# Minibinder mutants against a Bacillota nucleotidyltransferase domain

The target was a nucleotidyltransferase domain-containing protein from Bacillota, and the sequence used may be just one domain of it. The site lay along a helical surface of mixed hydrophobic and charged residues, and extended onto nearby loops and a strand.

Target sequence: MPSQRIRQDIEQIVQAYTDLLRKELDLQSVYIFGSYVNGNATEDSDIDVAVVANDFSGDSIEDTMRLMKIRREVDIRIEPHPFQSEDFQDDYPFVKEILENGSEVFSQPVR

Starting 64-residue minibinder: PSTEERTRAILDSPSPSKAETWEAEDLLEQFSREIKENGQPELLPTWFRFFAQLKQHYRDVKAQ

Predicted starting complex, target first:
Amino acid sequence: MPSQRIRQDIEQIVQAYTDLLRKELDLQSVYIFGSYVNGNATEDSDIDVAVVANDFSGDSIEDTMRLMKIRREVDIRIEPHPFQSEDFQDDYPFVKEILENGSEVFSQPVR
Amino acid sequence: PSTEERTRAILDSPSPSKAETWEAEDLLEQFSREIKENGQPELLPTWFRFFAQLKQHYRDVKAQ
Repeated sequence: MPSQRIRQDIEQIVQAYTDLLRKELDLQSVYIFGSYVNGNATEDSDIDVAVVANDFSGDSIEDTMRLMKIRREVDIRIEPHPFQSEDFQDDYPFVKEILENGSEVFSQPVR
Repeated sequence: PSTEERTRAILDSPSPSKAETWEAEDLLEQFSREIKENGQPELLPTWFRFFAQLKQHYRDVKAQ
């Protein structure tokens, strides 16, 4: 039976990535999704990370490349997926999958 | 050489180093900016092919 457990080392990697993202973005939330939450992960699997922020440019190529540069300092396995906060709504099937089955690593802190 | 030519040279190489892979990543970002600034959307299919090659290369690097 598949298990949707997130290994602690993967969570720590994504937490380190999140710490760097918070320095550069108005970050709303971060999710792990894909193979590591669906039980299909191997040692060669990408770590799919949804990055939700308020200040992305809206050009998906630019936003993705910005996130890829940051991941160099953390782990090459990270595959980032930028989302504008207003687009991260459960009325989109891809986002709904992340919200329902993904693992939330960060959300905007309480003041 | 152009950003496209430099990117192709690295990504078509059979075994780029980790440093060359990072350079290709930087060039690919620059290429995307040039496509936008110069109004060259016809180059977007080439950009996406390079991006797919880049992703395969860093999967190969991490497998080592």

The binder met the site with its second and third helices. Each mutant was made from the baseline, meaning the best design up to that point, and compared with it. All structures and binding effects here were computed rather than measured, and may be mistaken.

1. E25Y scored far below the baseline. In the binder's second helix, E25 had rested against target M68 and formed salt bridges with target R71 and R72. The mutant could not be placed reliably on the target, perhaps because a bulky, neutral ring cannot pair with arginines as a carboxylate does.

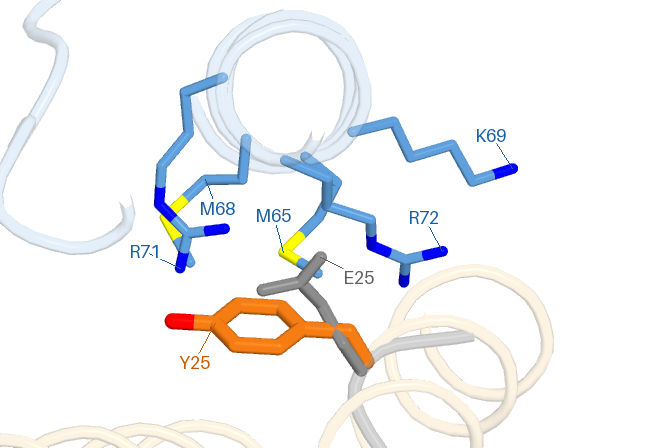
E25Y laid onto the earlier design's pose, with the old side chain gray, the new one orange, and target residues including M68, R71 and R72 blue. Dashes in these pictures mark polar contacts in a single prediction; only those that persist from model to model count as bonds in the text.

2. E25Q+K62V also scored far below the baseline, with no dependable binding geometry. Glutamine kept the shape of binder E25 but not its charge, while valine shortened a third-helix side chain that had lain against target R77. The missing charge was a plausible cause, though the pair did not separate the two effects.

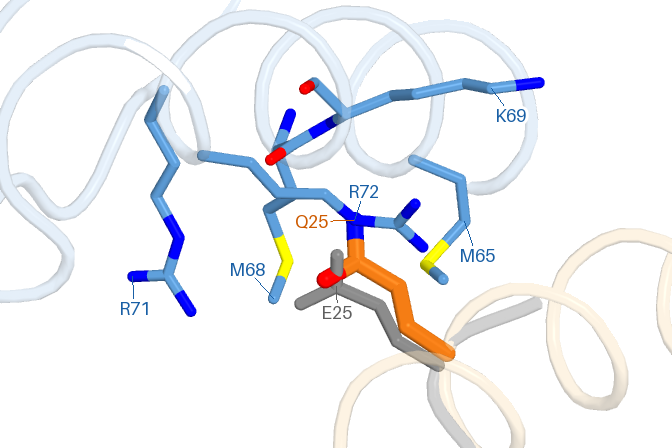
E25Q near target M68, R71 and R72.

3. With L28Q+E29D, the design scored far below the baseline. Binder L28 had only grazed target M65, whereas E29 had leaned on it and formed a salt bridge with target K69. The mutant's placement was uncertain. Aspartate's shorter reach and poorer fit to a helix could have hurt, as could a polar residue replacing leucine.

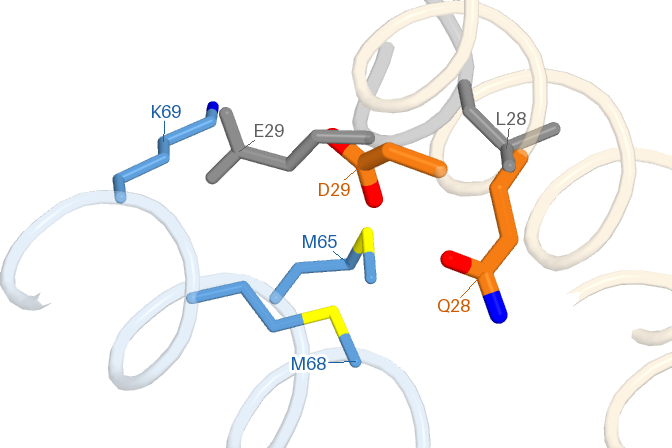
L28Q+E29D beside target M65, M68 and K69.

4. E29V came in far below the baseline. It removed the glutamate that had contacted target M65 and K69, and no convincing complex emerged. Besides lacking charge, valine branches close to the backbone, which may have unsettled the binder's second helix.

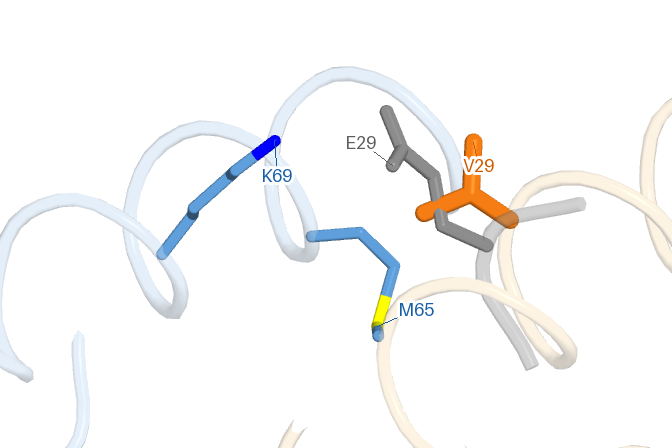
E29V with target M65 and K69.

5. E29Q scored about level with the baseline and was not kept. Glutamine still touched target M65 but lost the salt bridge to K69, and some packing against target M68, R72 and I76 disappeared elsewhere. The bridge therefore seemed dispensable, suggesting that valine's problem had been its shape.

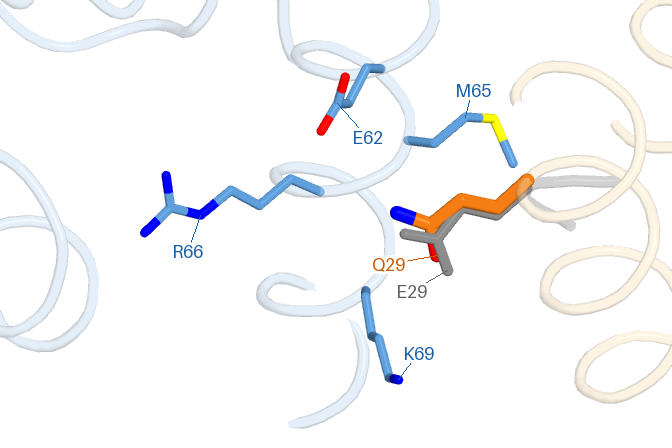
E29Q among target E62, M65, R66 and K69.

6. E25A+E29Y scored far below the baseline. Both binder glutamates facing target K69, R71 and R72 were gone, and the mutant had no trustworthy pose. Either the truncation at position 25 or the large ring at position 29 could have been responsible.

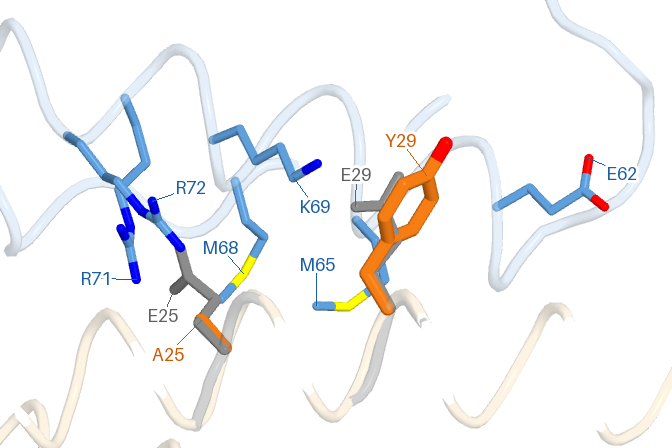
E25A+E29Y laid onto the earlier design's pose, near target M65, M68, K69, R71 and R72.

7. W47L scored below the baseline. In the binder's third helix, tryptophan had spanned target I61 and M65, but leucine reached only I61. Other contacts shifted: binder L28 settled against target M65, and binder E25 lost its bridge to target R71. This hydrophobic patch probably needed the broader ring to cover it.

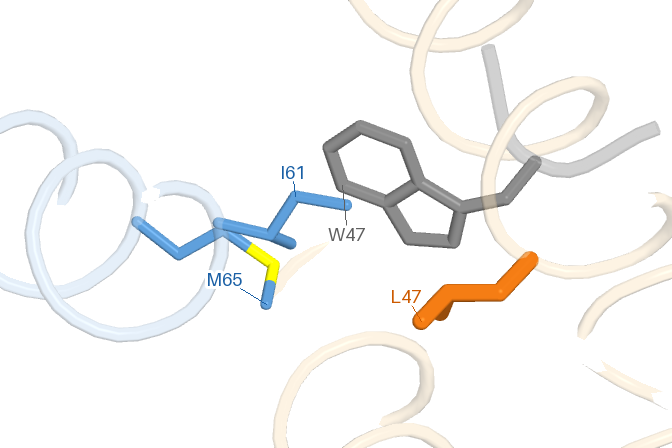
W47L facing target I61 and M65.

8. F48L likewise landed below the baseline. Phenylalanine had pressed against target I61, while leucine made no lasting contact with the target. The smaller side chain apparently fell short, and a new contact between binder F51 and target T64 did not compensate.

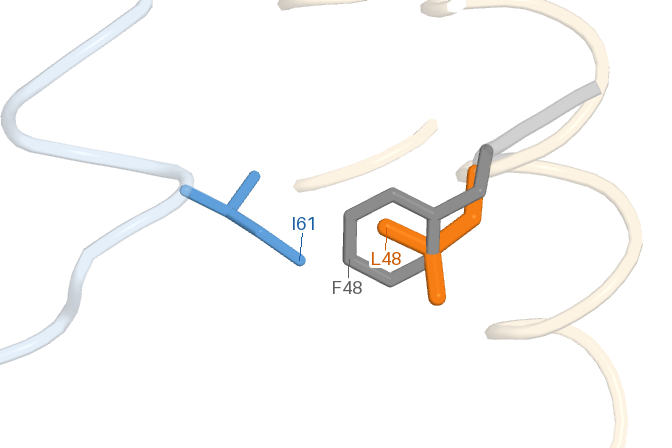
F48L beside target I61.

9. E25L scored far below the baseline, without a reliable pose. Leucine is at home in a helix and could in principle suit target M68, so the result pointed to the lost pairing with the target's arginines.

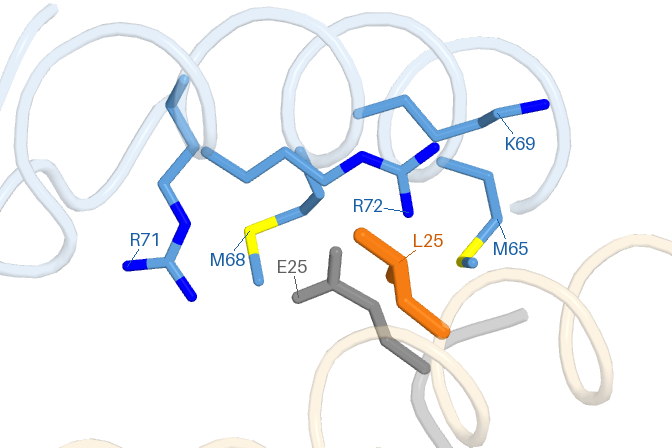
E25L near target M68, R71 and R72.

10. W22F scored far above the baseline and was carried forward. Like tryptophan, this second-helix phenylalanine lay against target R72 and I76 and made a backbone hydrogen bond to R72. Elsewhere, packing was lost between binder E25 and target R72, and between binder Y58 and target M68. The smaller ring may have fitted more comfortably, but the contacts did not explain the gain.

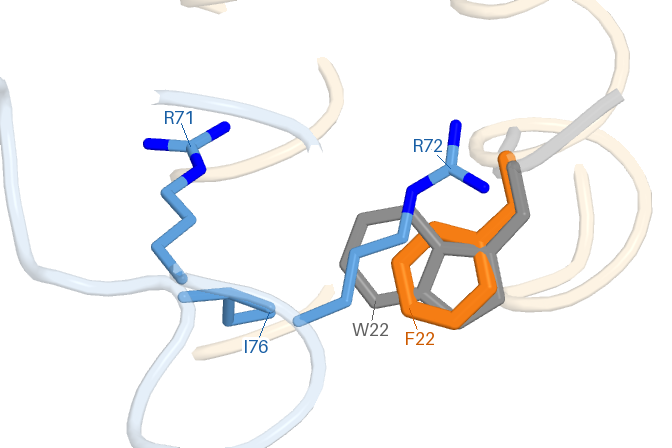
W22F with target R71, R72 and I76.

11. E29A scored above the baseline and joined W22F in it. By now binder E29 had been touching target M65 without a bridge to K69. Alanine preserved that contact, and binder L28 also closed onto M65. A small, helix-favoring residue may have allowed a snugger fit, consistent with glutamine being tolerated and valine faring badly.

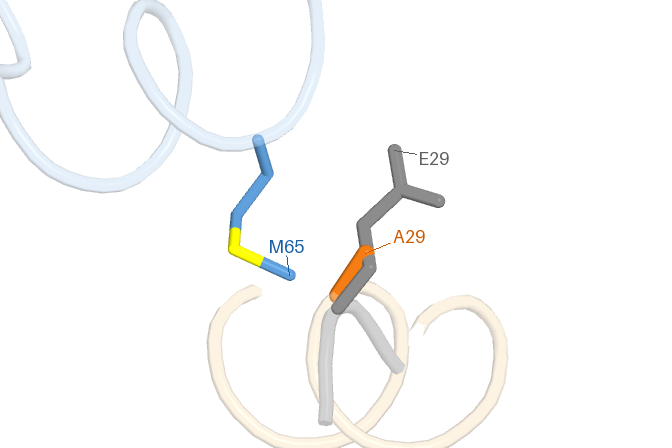
E29A next to target M65.

12. D26E+F51L fell far below the baseline, and its position on the target was unresolved. Binder D26 had formed a salt bridge with target R72, and binder F51 had covered target M65 and M68. A longer acid might have misaligned the bridge, or leucine might have left the methionines underpacked; neither mutation was tested alone.

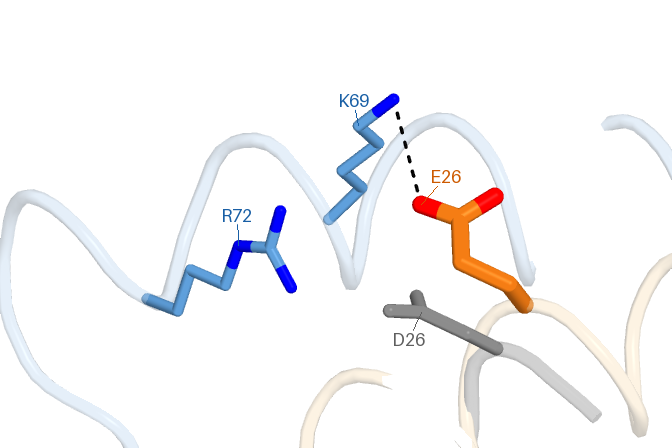
D26E near target K69 and R72.

13. Y58Q+K62E scored about even with the baseline and was set aside. Binder Y58 had lain on target R71 and I76, whereas glutamine hydrogen-bonded to R71. Binder K62 had hydrogen-bonded to the backbone of target D44, paired with D46 and touched I76 and R77; glutamate retained only the I76 contact. The new hydrogen bond may have offset some of the losses.

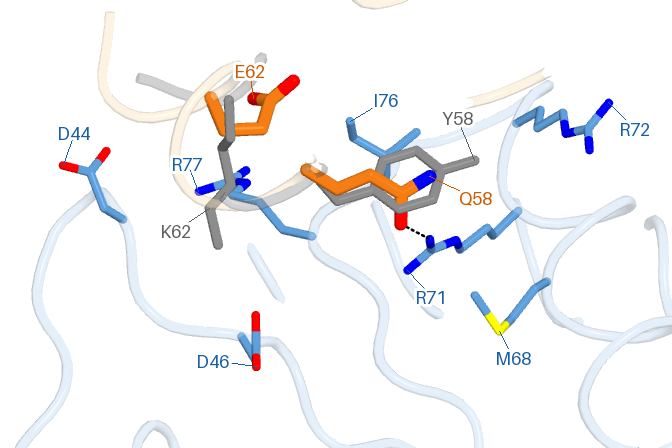
Y58Q+K62E among target D44, D46, R71, I76 and R77.

14. E25Y, now made in the W22F+E29A design, again scored far below the baseline. Binder E25 had still bridged target R71 and R72, and replacing it again left no credible pose. The accepted mutations had apparently not eased the need for this acid.

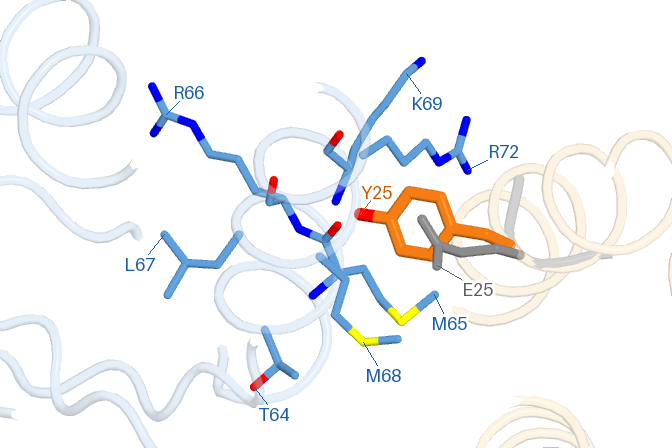
E25Y laid onto the earlier design's pose, near target M65, M68, K69 and R72.

15. Y58L scored below the baseline. Where tyrosine had sat firmly against target R71 and I76, leucine only brushed them and M68. Since glutamine had been tolerated alongside K62E, this position seemed to need some hold on target R71, through either a ring or a hydrogen bond.

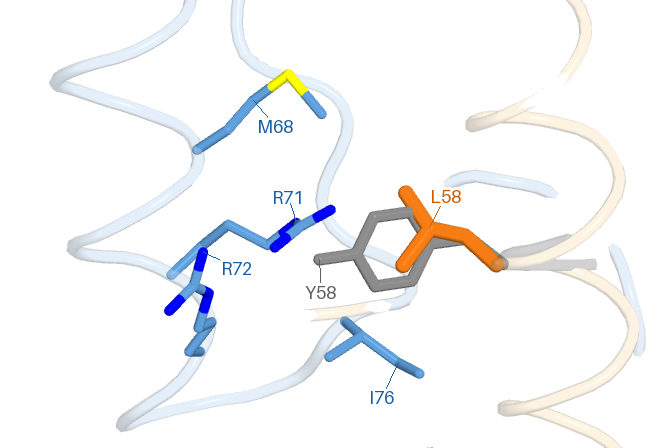
Y58L with target M68, R71, R72 and I76.

16. K62E alone scored on a par with the baseline and was not retained. The binder residue exchanged its interactions with target D44 and D46 for a salt bridge to target R77, while approaching the like-charged target D75. These effects may have roughly cancelled. Binder E25 also lost its bridge to target R71, suggesting that R72 was its more important partner.

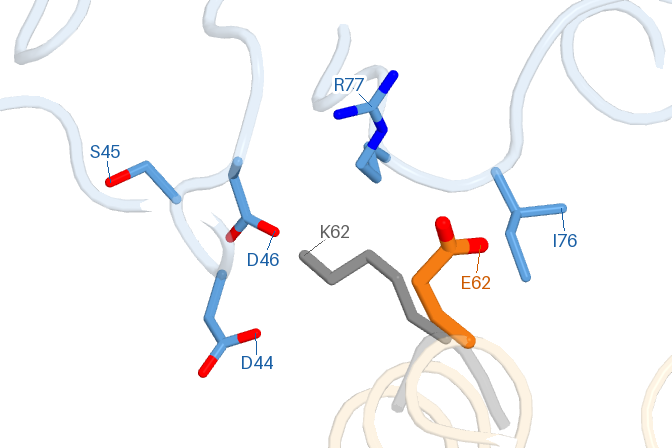
K62E beside target D44, D46, I76 and R77.

17. V61I+K62V scored above the baseline, and both mutations were kept. Binder V61 had scarcely reached target I76, but isoleucine packed against it, as did binder K18. Valine at binder position 62 gave up lysine's polar interactions and nestled against target D44, I76 and R77. Fuller hydrophobic packing around I76 was a likely explanation, though neither mutation could be credited alone.

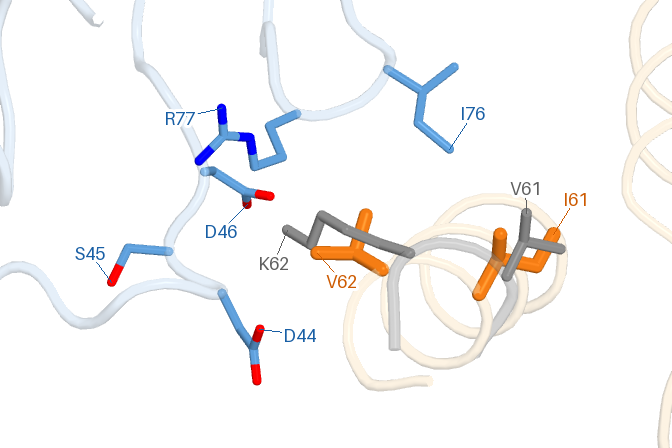
V61I+K62V near target D44, D46, I76 and R77.

18. E25L, repeated on this updated baseline, scored far below it. This time the complex could be modelled, with leucine touching target M65, M68, K69 and R72. However, the salt bridge to R72 was gone, and binder R33 sat near the similarly positive target K69. Added packing apparently could not replace the charge.

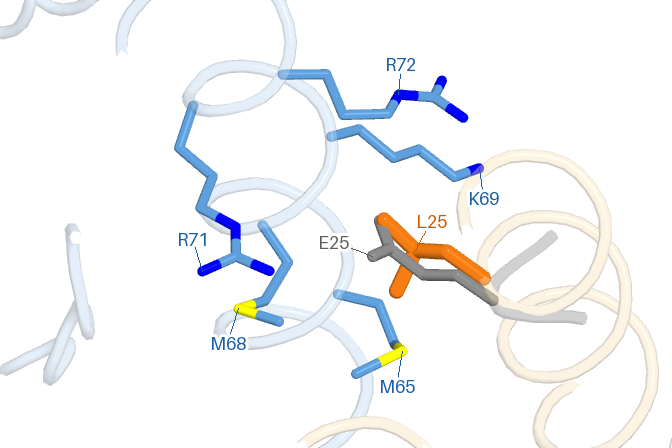
E25L among target M65, M68, K69 and R72.

The best design overall was W22F+E29A+V61I+K62V, which scored far above the start and had a confidently predicted interface.

Final sequence: PSTEERTRAILDSPSPSKAETFEAEDLLAQFSREIKENGQPELLPTWFRFFAQLKQHYRDIVAQ

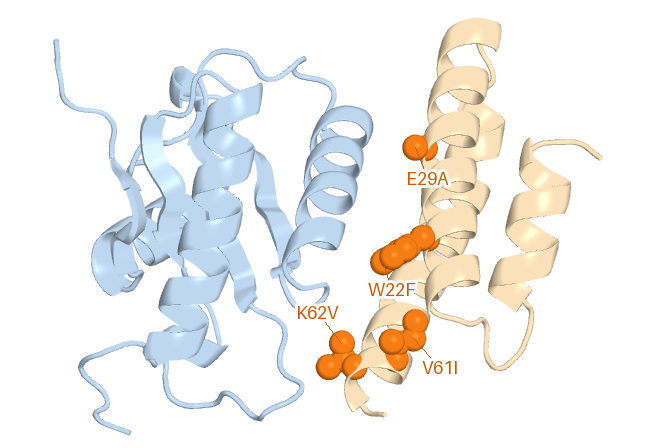
The final complex, with the target pale blue, the binder pale orange and the side chains that differ from the start as orange spheres.

Against this target, the predictions favored a hydrophobic center bordered by complementary charges. The clearest preference was for glutamate at binder position 25, paired with target R72; every mutant that replaced it scored far below its baseline. Binder D26, K36 and K55 supplied further salt bridges, though their individual worth was untested. Large aromatics at binder positions 47 and 48 suited the patch formed by target I61 and M65, with binder F51 extending the cover to target M68.

Around that center, predicted binding was best with phenylalanine at binder position 22, alanine at 29, a residue able to engage target R71 at 58, and isoleucine and valine together at 61 and 62 against target I76. The predictions argued against neutralizing binder position 25, placing valine at 29, or trading the rings at 47, 48 or 58 for leucine.